Biochemist: The target is a DUF465 domain-containing protein from Adhaeribacter: MDKHAKLKELREHLAAFEEETQENNREVAAICQRMLDGKVYGDEANVISQKNSRLKSLEELKIKKRREIKEVESSLQQPLFKS

The starting nanobody is: QVQLQESGGGLVQAGGSLRLSCAASGGRFRAYAVAWFRQAPGKAREFAAGISSSGRSTDYEDSVKGRFTISRDNAKNTMYLQMNSLKPEDTAVYYCAADFPPDDDWEPRLVPYFYWGKGTQVTVSS

Folding the sequences together gives this model.
């Protein structure tokens, strides 16, 4: 696979991780708001715990993917190319 | 977040074929490893087949190897399971599962799948 195609794939994966992170953060915020409004259903702690665990996993995925992207970008860089 | 919907299940005679589909929505399908699990009556859910996010790596449970073929169509956000030479022992509810693999080289059977469909029944009669 050529390195430009690889970068496109890696960036798509990173974007997917970032989008799911945003969705999970919004869902946690919505649960917290429902609890402040007195709309407690009894499973909020478990749902928040699950989402926080998922957010930790997503952070690890993003860190690793950013490193992979940087490695490919570095392998494409020419010393005299500047924008 | 991704949502998964299975289709293509049904009743088929032994020796027959079925093609299961798993449609994904609400996420970037290309980033997910995806798999089929199955659960026969009274048994634990077991891995049947999986495919990496790139589509370059596939895994099969030994009892389905050579008979089942997993594939994906990223343009249609869909995964497929072609099931040939079906046996009564293949009777089960088949579940579609998806998650981001820990890295791109991760074996599909080892992915800790987070997202699941509701399942589709496959019944193979003798």
């Amino acid at each position: 696979m050529d390195k430009h195609a690889k970068l496109k794939e890696l960036r798509e994966h990173l974007a997917a991780f970032e989008e799911e992170t945003q969705e999970n953060n919004r869902e946690v915020a919505a649960i917290c708001q429902r609890m402040l409004d007195g709309k407690v259903y009894g499973d909020e702690a478990n749902v928040i715990s699950q989402k926080n665990s998922r957010l930790k996993s997503l952070e690890e995925l993003k860190i690793k993917k950013r490193r992979e992207i940087k490695e490919v970008e570095s392998s494409l860089q020419q010393p005299l190319f500047k924008s | 977040q991704v949502q998964l919907q299975e289709s293509g299940g049904g009743l088929v005679q032994a020796g027959g074929s079925l093609r299961l589909s798993c449609a994904a929505s609400g996420g970037r399908f290309r980033a997910y490893a995806v798999a089929w699990f199955r659960q026969a009556p009274g048994k634990a859910r077991e891995f049947a087949a999986g495919i990496s996010s790139s589509g370059r790596s596939t895994d099969y449970e030994d009892s389905v190897k050579g008979r089942f073929t997993i594939s994906r169509d990223n343009a249609k956000n869909t995964m497929y399971l072609q099931m040939n030479s079906l046996k009564p022992e293949d009777t089960a509810v088949y579940y579609c599962a998806a998650d981001f693999p820990p890295d791109d080289d991760w074996e599909p059977r080892l992915v800790p799948y987070f997202y699941w469909g509701k399942g589709t029944q496959v019944t193979v009669s003798s």

Structural biologist: The structures and the effect of each change are inferred from computer predictions, not measured.

Biochemist: Numbering each chain sequentially, what does Asp99Tyr/Asp103Thr do in the binder's CDR3?

Structural biologist: It is strongly disfavored by the calculation. In the starting design, our baseline, Asp99 forms a salt bridge with target Arg54, and Asp103 another with target Lys64. The variant cannot be placed reliably. Losing the negative charges is a plausible cause, though their effects can't be separated.

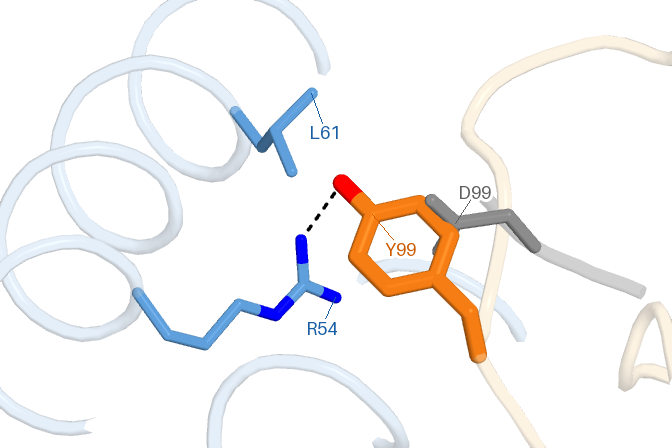
Asp99Tyr, with the old side chain in gray, the new one in orange, and target Arg54 and Leu61 in blue. In every panel, a dashed line is a polar contact in that particular model; the text follows the consensus of the predictions, so the two can differ.

Biochemist: What about Gly26Asp/Pro102Ala/Tyr115Gly?

Structural biologist: That comes out far behind, with no dependable binding arrangement. In the baseline, Tyr115 lies against target Glu20 and hydrogen-bonds to it, Pro102's backbone bonds to target Lys64, and Gly26 grazes target Glu23. Removing the ring, loosening the loop and putting an acid near a glutamate could each contribute.

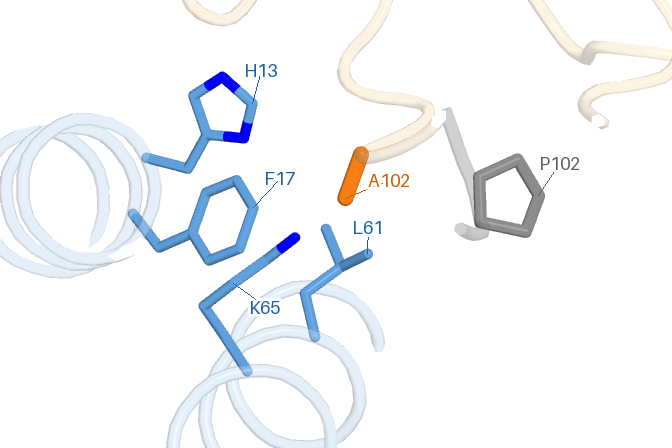
Pro102Ala overlaid on the baseline pose, with target His13, Phe17, Leu61 and Lys65.

Biochemist: How does Ser53Thr/Phe100Asn/Phe114Ile fare?

Structural biologist: It is predicted to diminish binding sharply. In CDR3, Phe100 normally nestles among the target's helical residues Ala16, Phe17, Glu20, Leu58 and Leu61, while Phe114 rests on target Gln50 and Arg54. Ser53 in CDR2 only brushes target His13. The variant's placement is uncertain, but I suspect polar asparagine suits Phe100's largely hydrophobic patch poorly.

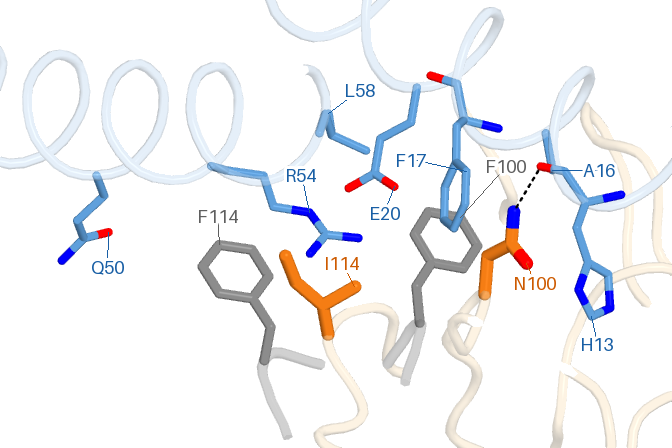
Phe100Asn and Phe114Ile, with target residues including Phe17, Glu20, Gln50 and Arg54.

Biochemist: And Phe100Leu alone?

Structural biologist: It comes out behind. Leucine still meets target Ala16, Phe17 and Glu20, but no longer Leu58 or Leu61. Other contacts shift both ways: binder Pro102 settles against target Leu61, for example, while binder Asp104 loses its salt bridges to target Lys6 and Lys65. Hydrophobicity alone seems insufficient, and the larger ring probably spans the patch better.

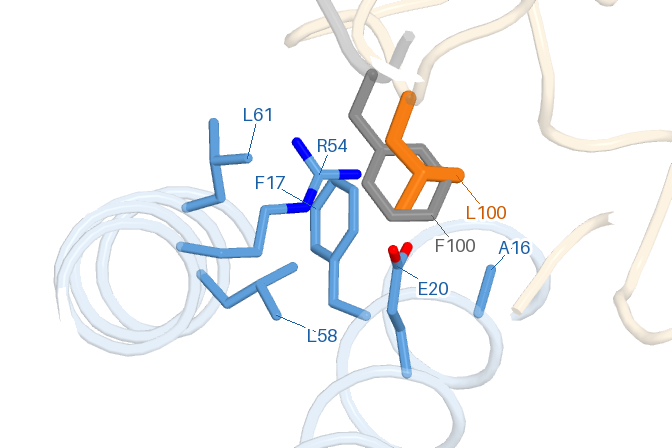
Phe100Leu among target Ala16, Phe17, Glu20, Arg54, Leu58 and Leu61.

Biochemist: What happens with Arg30Lys/Tyr32Phe/Tyr115Leu?

Structural biologist: The calculation heavily disfavors it and finds no trustworthy pose. Tyr32 in CDR1 and Tyr115 in CDR3 both hydrogen-bond to target Glu20, which neither replacement side chain can do. That seems likelier to matter than the conservative change at Arg30, which only skims target Glu12 and His13.

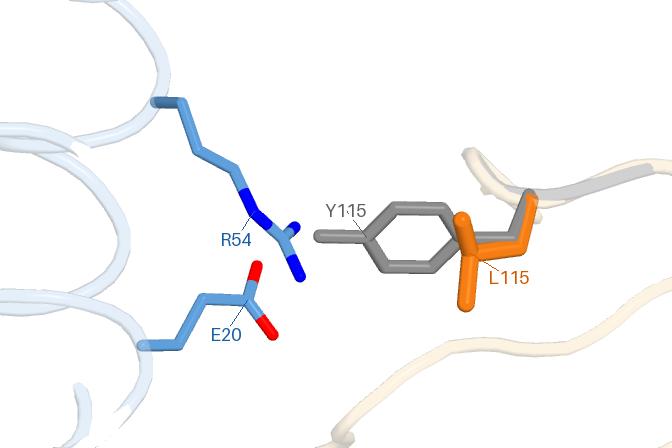
Tyr115Leu overlaid on the baseline pose, with target Glu20 and Arg54.

Biochemist: What does the step Phe100His/Asp103Leu/Phe114Glu give?

Structural biologist: A large drop in predicted binding, and no reliable complex. It makes the ring at 100 more polar, removes the acid paired with target Lys64, and replaces the ring lying on target Gln50 and Arg54. Any of these could be responsible.

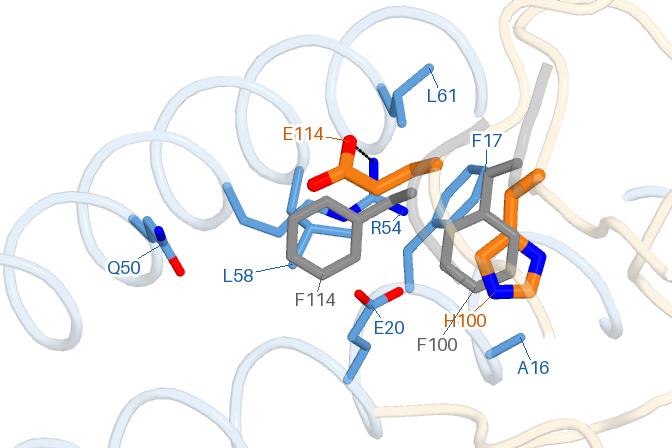
Phe100His and Phe114Glu, with target residues including Phe17, Gln50, Arg54 and Leu58.

Biochemist: How about Arg30Ser/Tyr115His?

Structural biologist: This pair is favored and becomes the baseline. His115 keeps the hydrogen bond to target Glu20 without tyrosine's packing, which suggests that the bond matters more than the bulk. Ser30 still only grazes target Glu12 and His13. Elsewhere, binder Arg28 gains a salt bridge to target Glu12, and binder Gln1 loses a hydrogen bond to target Glu27. Neither change can take sole credit.

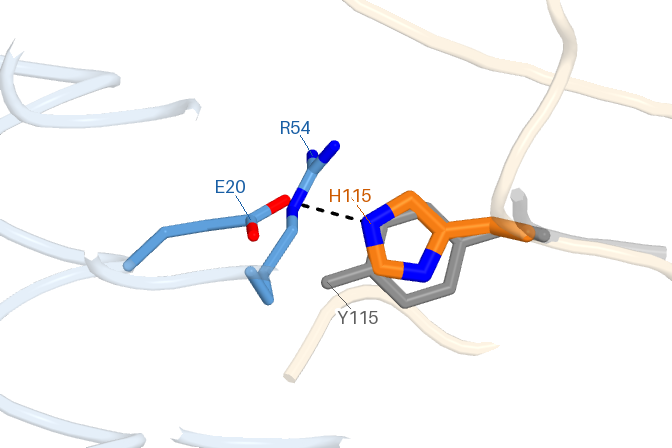
Tyr115His beside target Glu20 and Arg54.

Biochemist: From there, what does Phe100Val/Phe114Asp do?

Structural biologist: It falls far behind in the prediction, and its position on the target is unclear. Valine is probably too short to cover Phe100's patch. Aspartate might in principle pair with target Arg54, where Phe114 rests, but nothing here supports such a pairing.

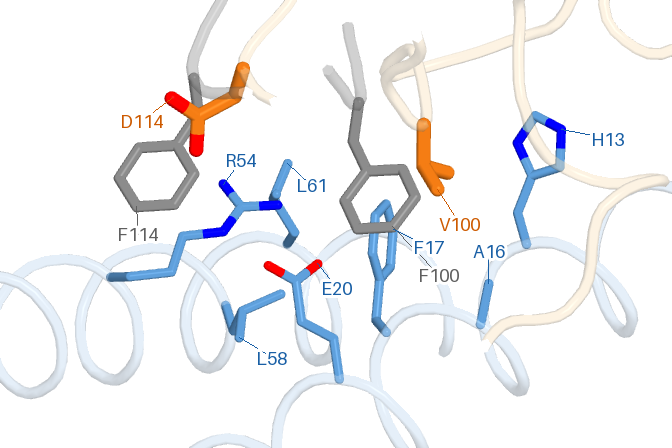
Phe100Val and Phe114Asp, with target residues including Phe17, Arg54, Leu58 and Leu61.

Biochemist: And Ser53Thr by itself?

Structural biologist: It is predicted to boost binding and is carried forward. Threonine, like serine, makes only glancing contact with target His13, and binder Arg56 loses its salt bridge to target Glu9, so the contacts don't explain the gain. The earlier combination containing Ser53Thr probably suffered from its other changes.

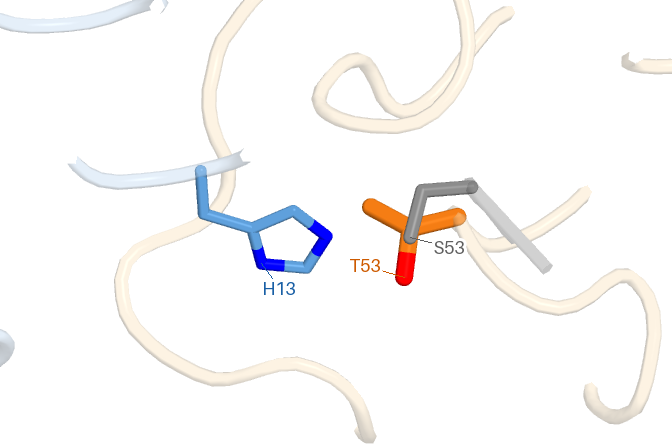
Ser53Thr near target His13.

Biochemist: What is the effect of Phe114Pro?

Structural biologist: It comes out about level, so the baseline keeps Phe114. Proline gives up most of the contact with target Arg54 at no evident cost, suggesting that an aromatic ring is optional here.

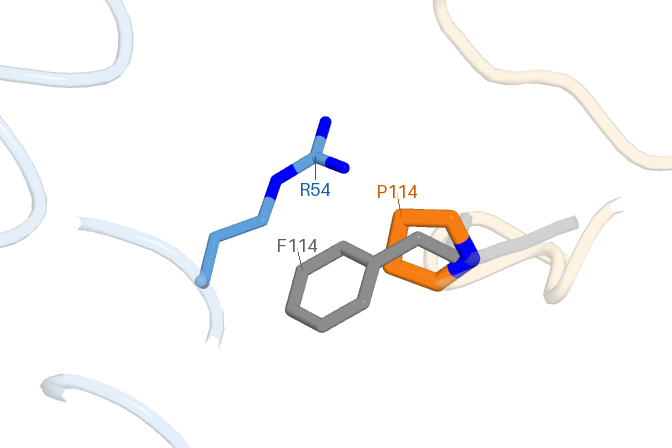
Phe114Pro next to target Arg54.

Biochemist: What about Trp106Glu/Leu110Asn/Phe114Leu?

Structural biologist: That comes out ahead, and all three CDR3 changes join the baseline. Leu114 lies against target Arg54 as phenylalanine does, while positions 106 and 110 have no consistent target contact before or after. Binder Ser30 gains a backbone hydrogen bond with target His13, although binder Asp104 loses its bridge to target Lys6 and sits near the like-charged target Glu68. The benefit can't be assigned to one change.

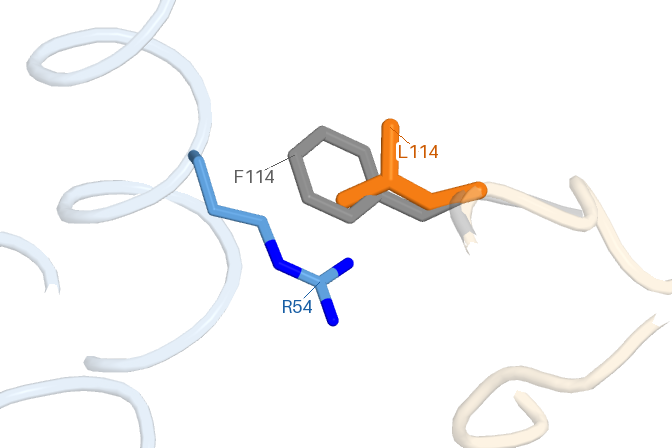
Phe114Leu beside target Arg54.

Biochemist: How does Phe100Glu compare?

Structural biologist: It is strongly disfavored, leaving no credible pose. This single change shows how much the prediction depends on Phe100. A carboxylate there would presumably be buried among hydrophobic side chains and repelled by target Glu20.

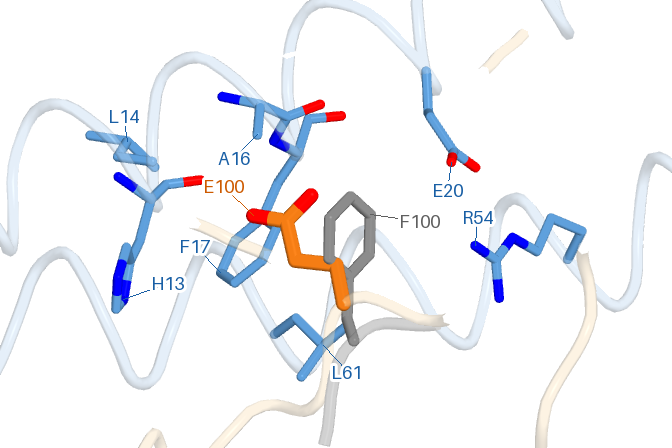
Phe100Glu overlaid on the baseline pose, with target residues including Ala16, Phe17, Glu20 and Leu61.

Biochemist: And Ser30Asp/Pro102Leu/Leu114Met?

Structural biologist: Predicted binding falls steeply. Asp30 keeps the backbone bond with target His13 but brings a negative charge close to target Glu12. Leu102 loses proline's backbone bond to target Lys64 and only brushes that residue and Leu61. Met114 still rests on target Arg54, so the repulsion and the lost bond are my main suspects.

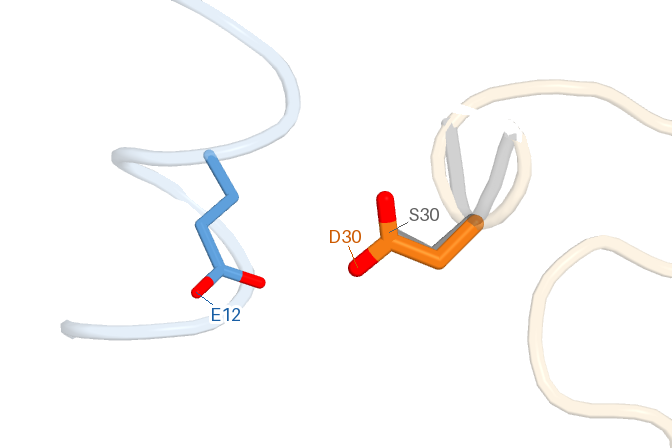
Ser30Asp near target Glu12.

Biochemist: What does Leu114Asn do?

Structural biologist: The calculation disfavors it. Asparagine scarcely reaches target Arg54, and binder Ser30 loses its bond to target His13, though binder Gln1 gains contact with target Glu20. Proline gives up the Arg54 packing without penalty in an earlier baseline, so lost packing can't be the whole explanation. Asparagine's polarity may matter too.

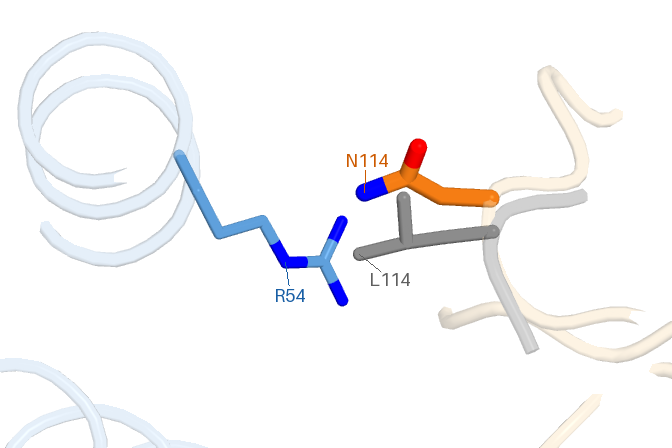
Leu114Asn beside target Arg54.

Biochemist: How does Phe100Tyr/Asn110Gly turn out?

Structural biologist: It comes out behind. Tyr100 keeps most of the patch, trades target Ala16 for Arg54, and hydrogen-bonds to target Glu20. Among other shifts, binder Tyr32 loses its own bond to Glu20, while salt bridges to target Glu9 and Lys6 return. The new hydroxyl may compete with Tyr32, but Gly110, despite having no steady target contact, could also alter the loop.

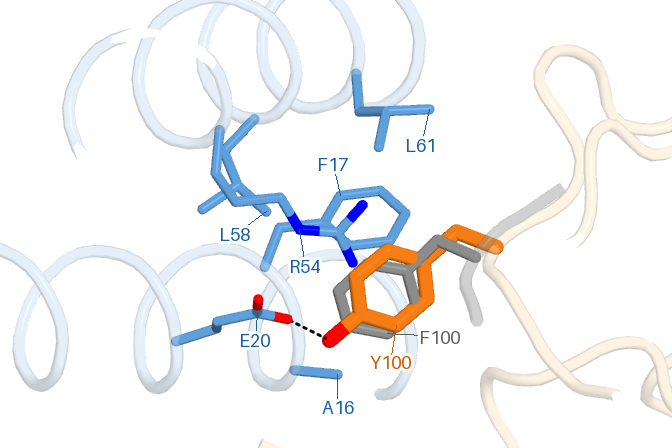
Phe100Tyr among target Ala16, Phe17, Glu20, Arg54, Leu58 and Leu61.

Biochemist: And Tyr32Ala/Phe100Ala/Leu114Arg?

Structural biologist: It is predicted to diminish binding greatly, and no convincing complex emerges. The alanines remove a hydrogen bond to target Glu20 and the ring covering the hydrophobic patch, while arginine would face the like-charged target Arg54. All three may contribute.

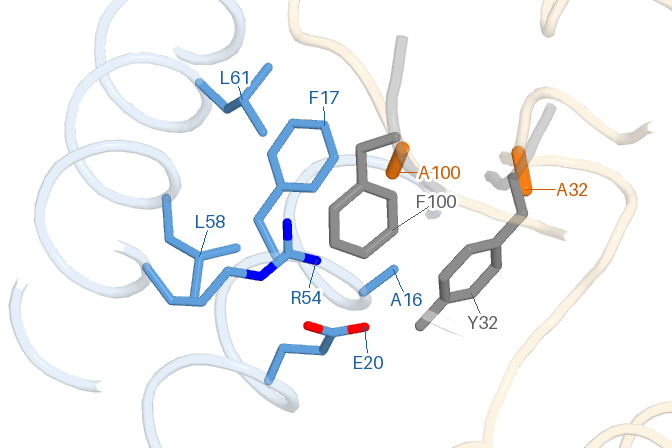
Phe100Ala and Tyr32Ala overlaid on the baseline pose, with target residues including Phe17, Glu20, Leu58 and Leu61.

Biochemist: Which design is best overall?

Structural biologist: The one carrying Arg30Ser/Ser53Thr/Trp106Glu/Leu110Asn/Phe114Leu/Tyr115His, which comes out far ahead of the start and has a confidently predicted interface: QVQLQESGGGLVQAGGSLRLSCAASGGRFSAYAVAWFRQAPGKAREFAAGISTSGRSTDYEDSVKGRFTISRDNAKNTMYLQMNSLKPEDTAVYYCAADFPPDDDEEPRNVPYLHWGKGTQVTVSS

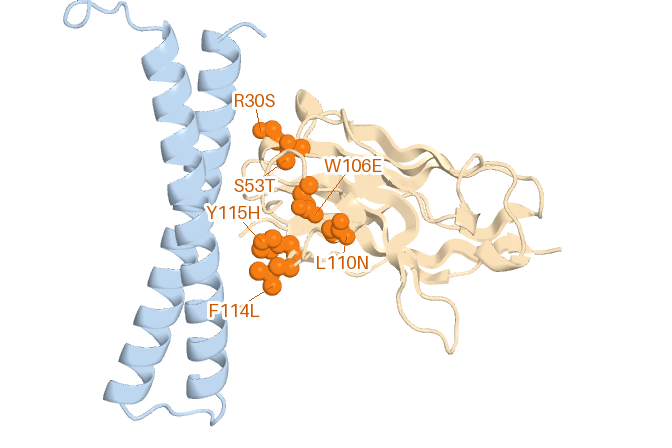
The final complex, with the target in pale blue, the binder in pale orange, and side chains that differ from the start as orange spheres.

Biochemist: So what does this target want from a binder?

Structural biologist: Above all, the predictions favor phenylalanine at binder position 100, spanning target Ala16, Phe17, Glu20, Leu58 and Leu61. They also favor hydrogen-bond donors at 32 and 115 for target Glu20, here tyrosine and histidine, and a nonpolar residue such as leucine at 114 beside target Arg54. Threonine is preferred to serine at 53, for unclear reasons.

Around that core, the best model pairs binder Arg28 with target Glu12 and Glu19, binder Asp99 with target Arg54, and binder Asp104 with target Lys65. Binder Ser30 and Pro102 add backbone bonds with target His13 and Lys64, respectively. None of these surrounding positions is tested alone.

The predictions argue against a smaller or more polar residue at 100 and against asparagine at 114. Judging only from combined changes, they also discourage removing the donors to target Glu20, replacing binder Pro102 or the Asp99 and Asp103 pair, and placing like charges beside target Glu12 or Arg54.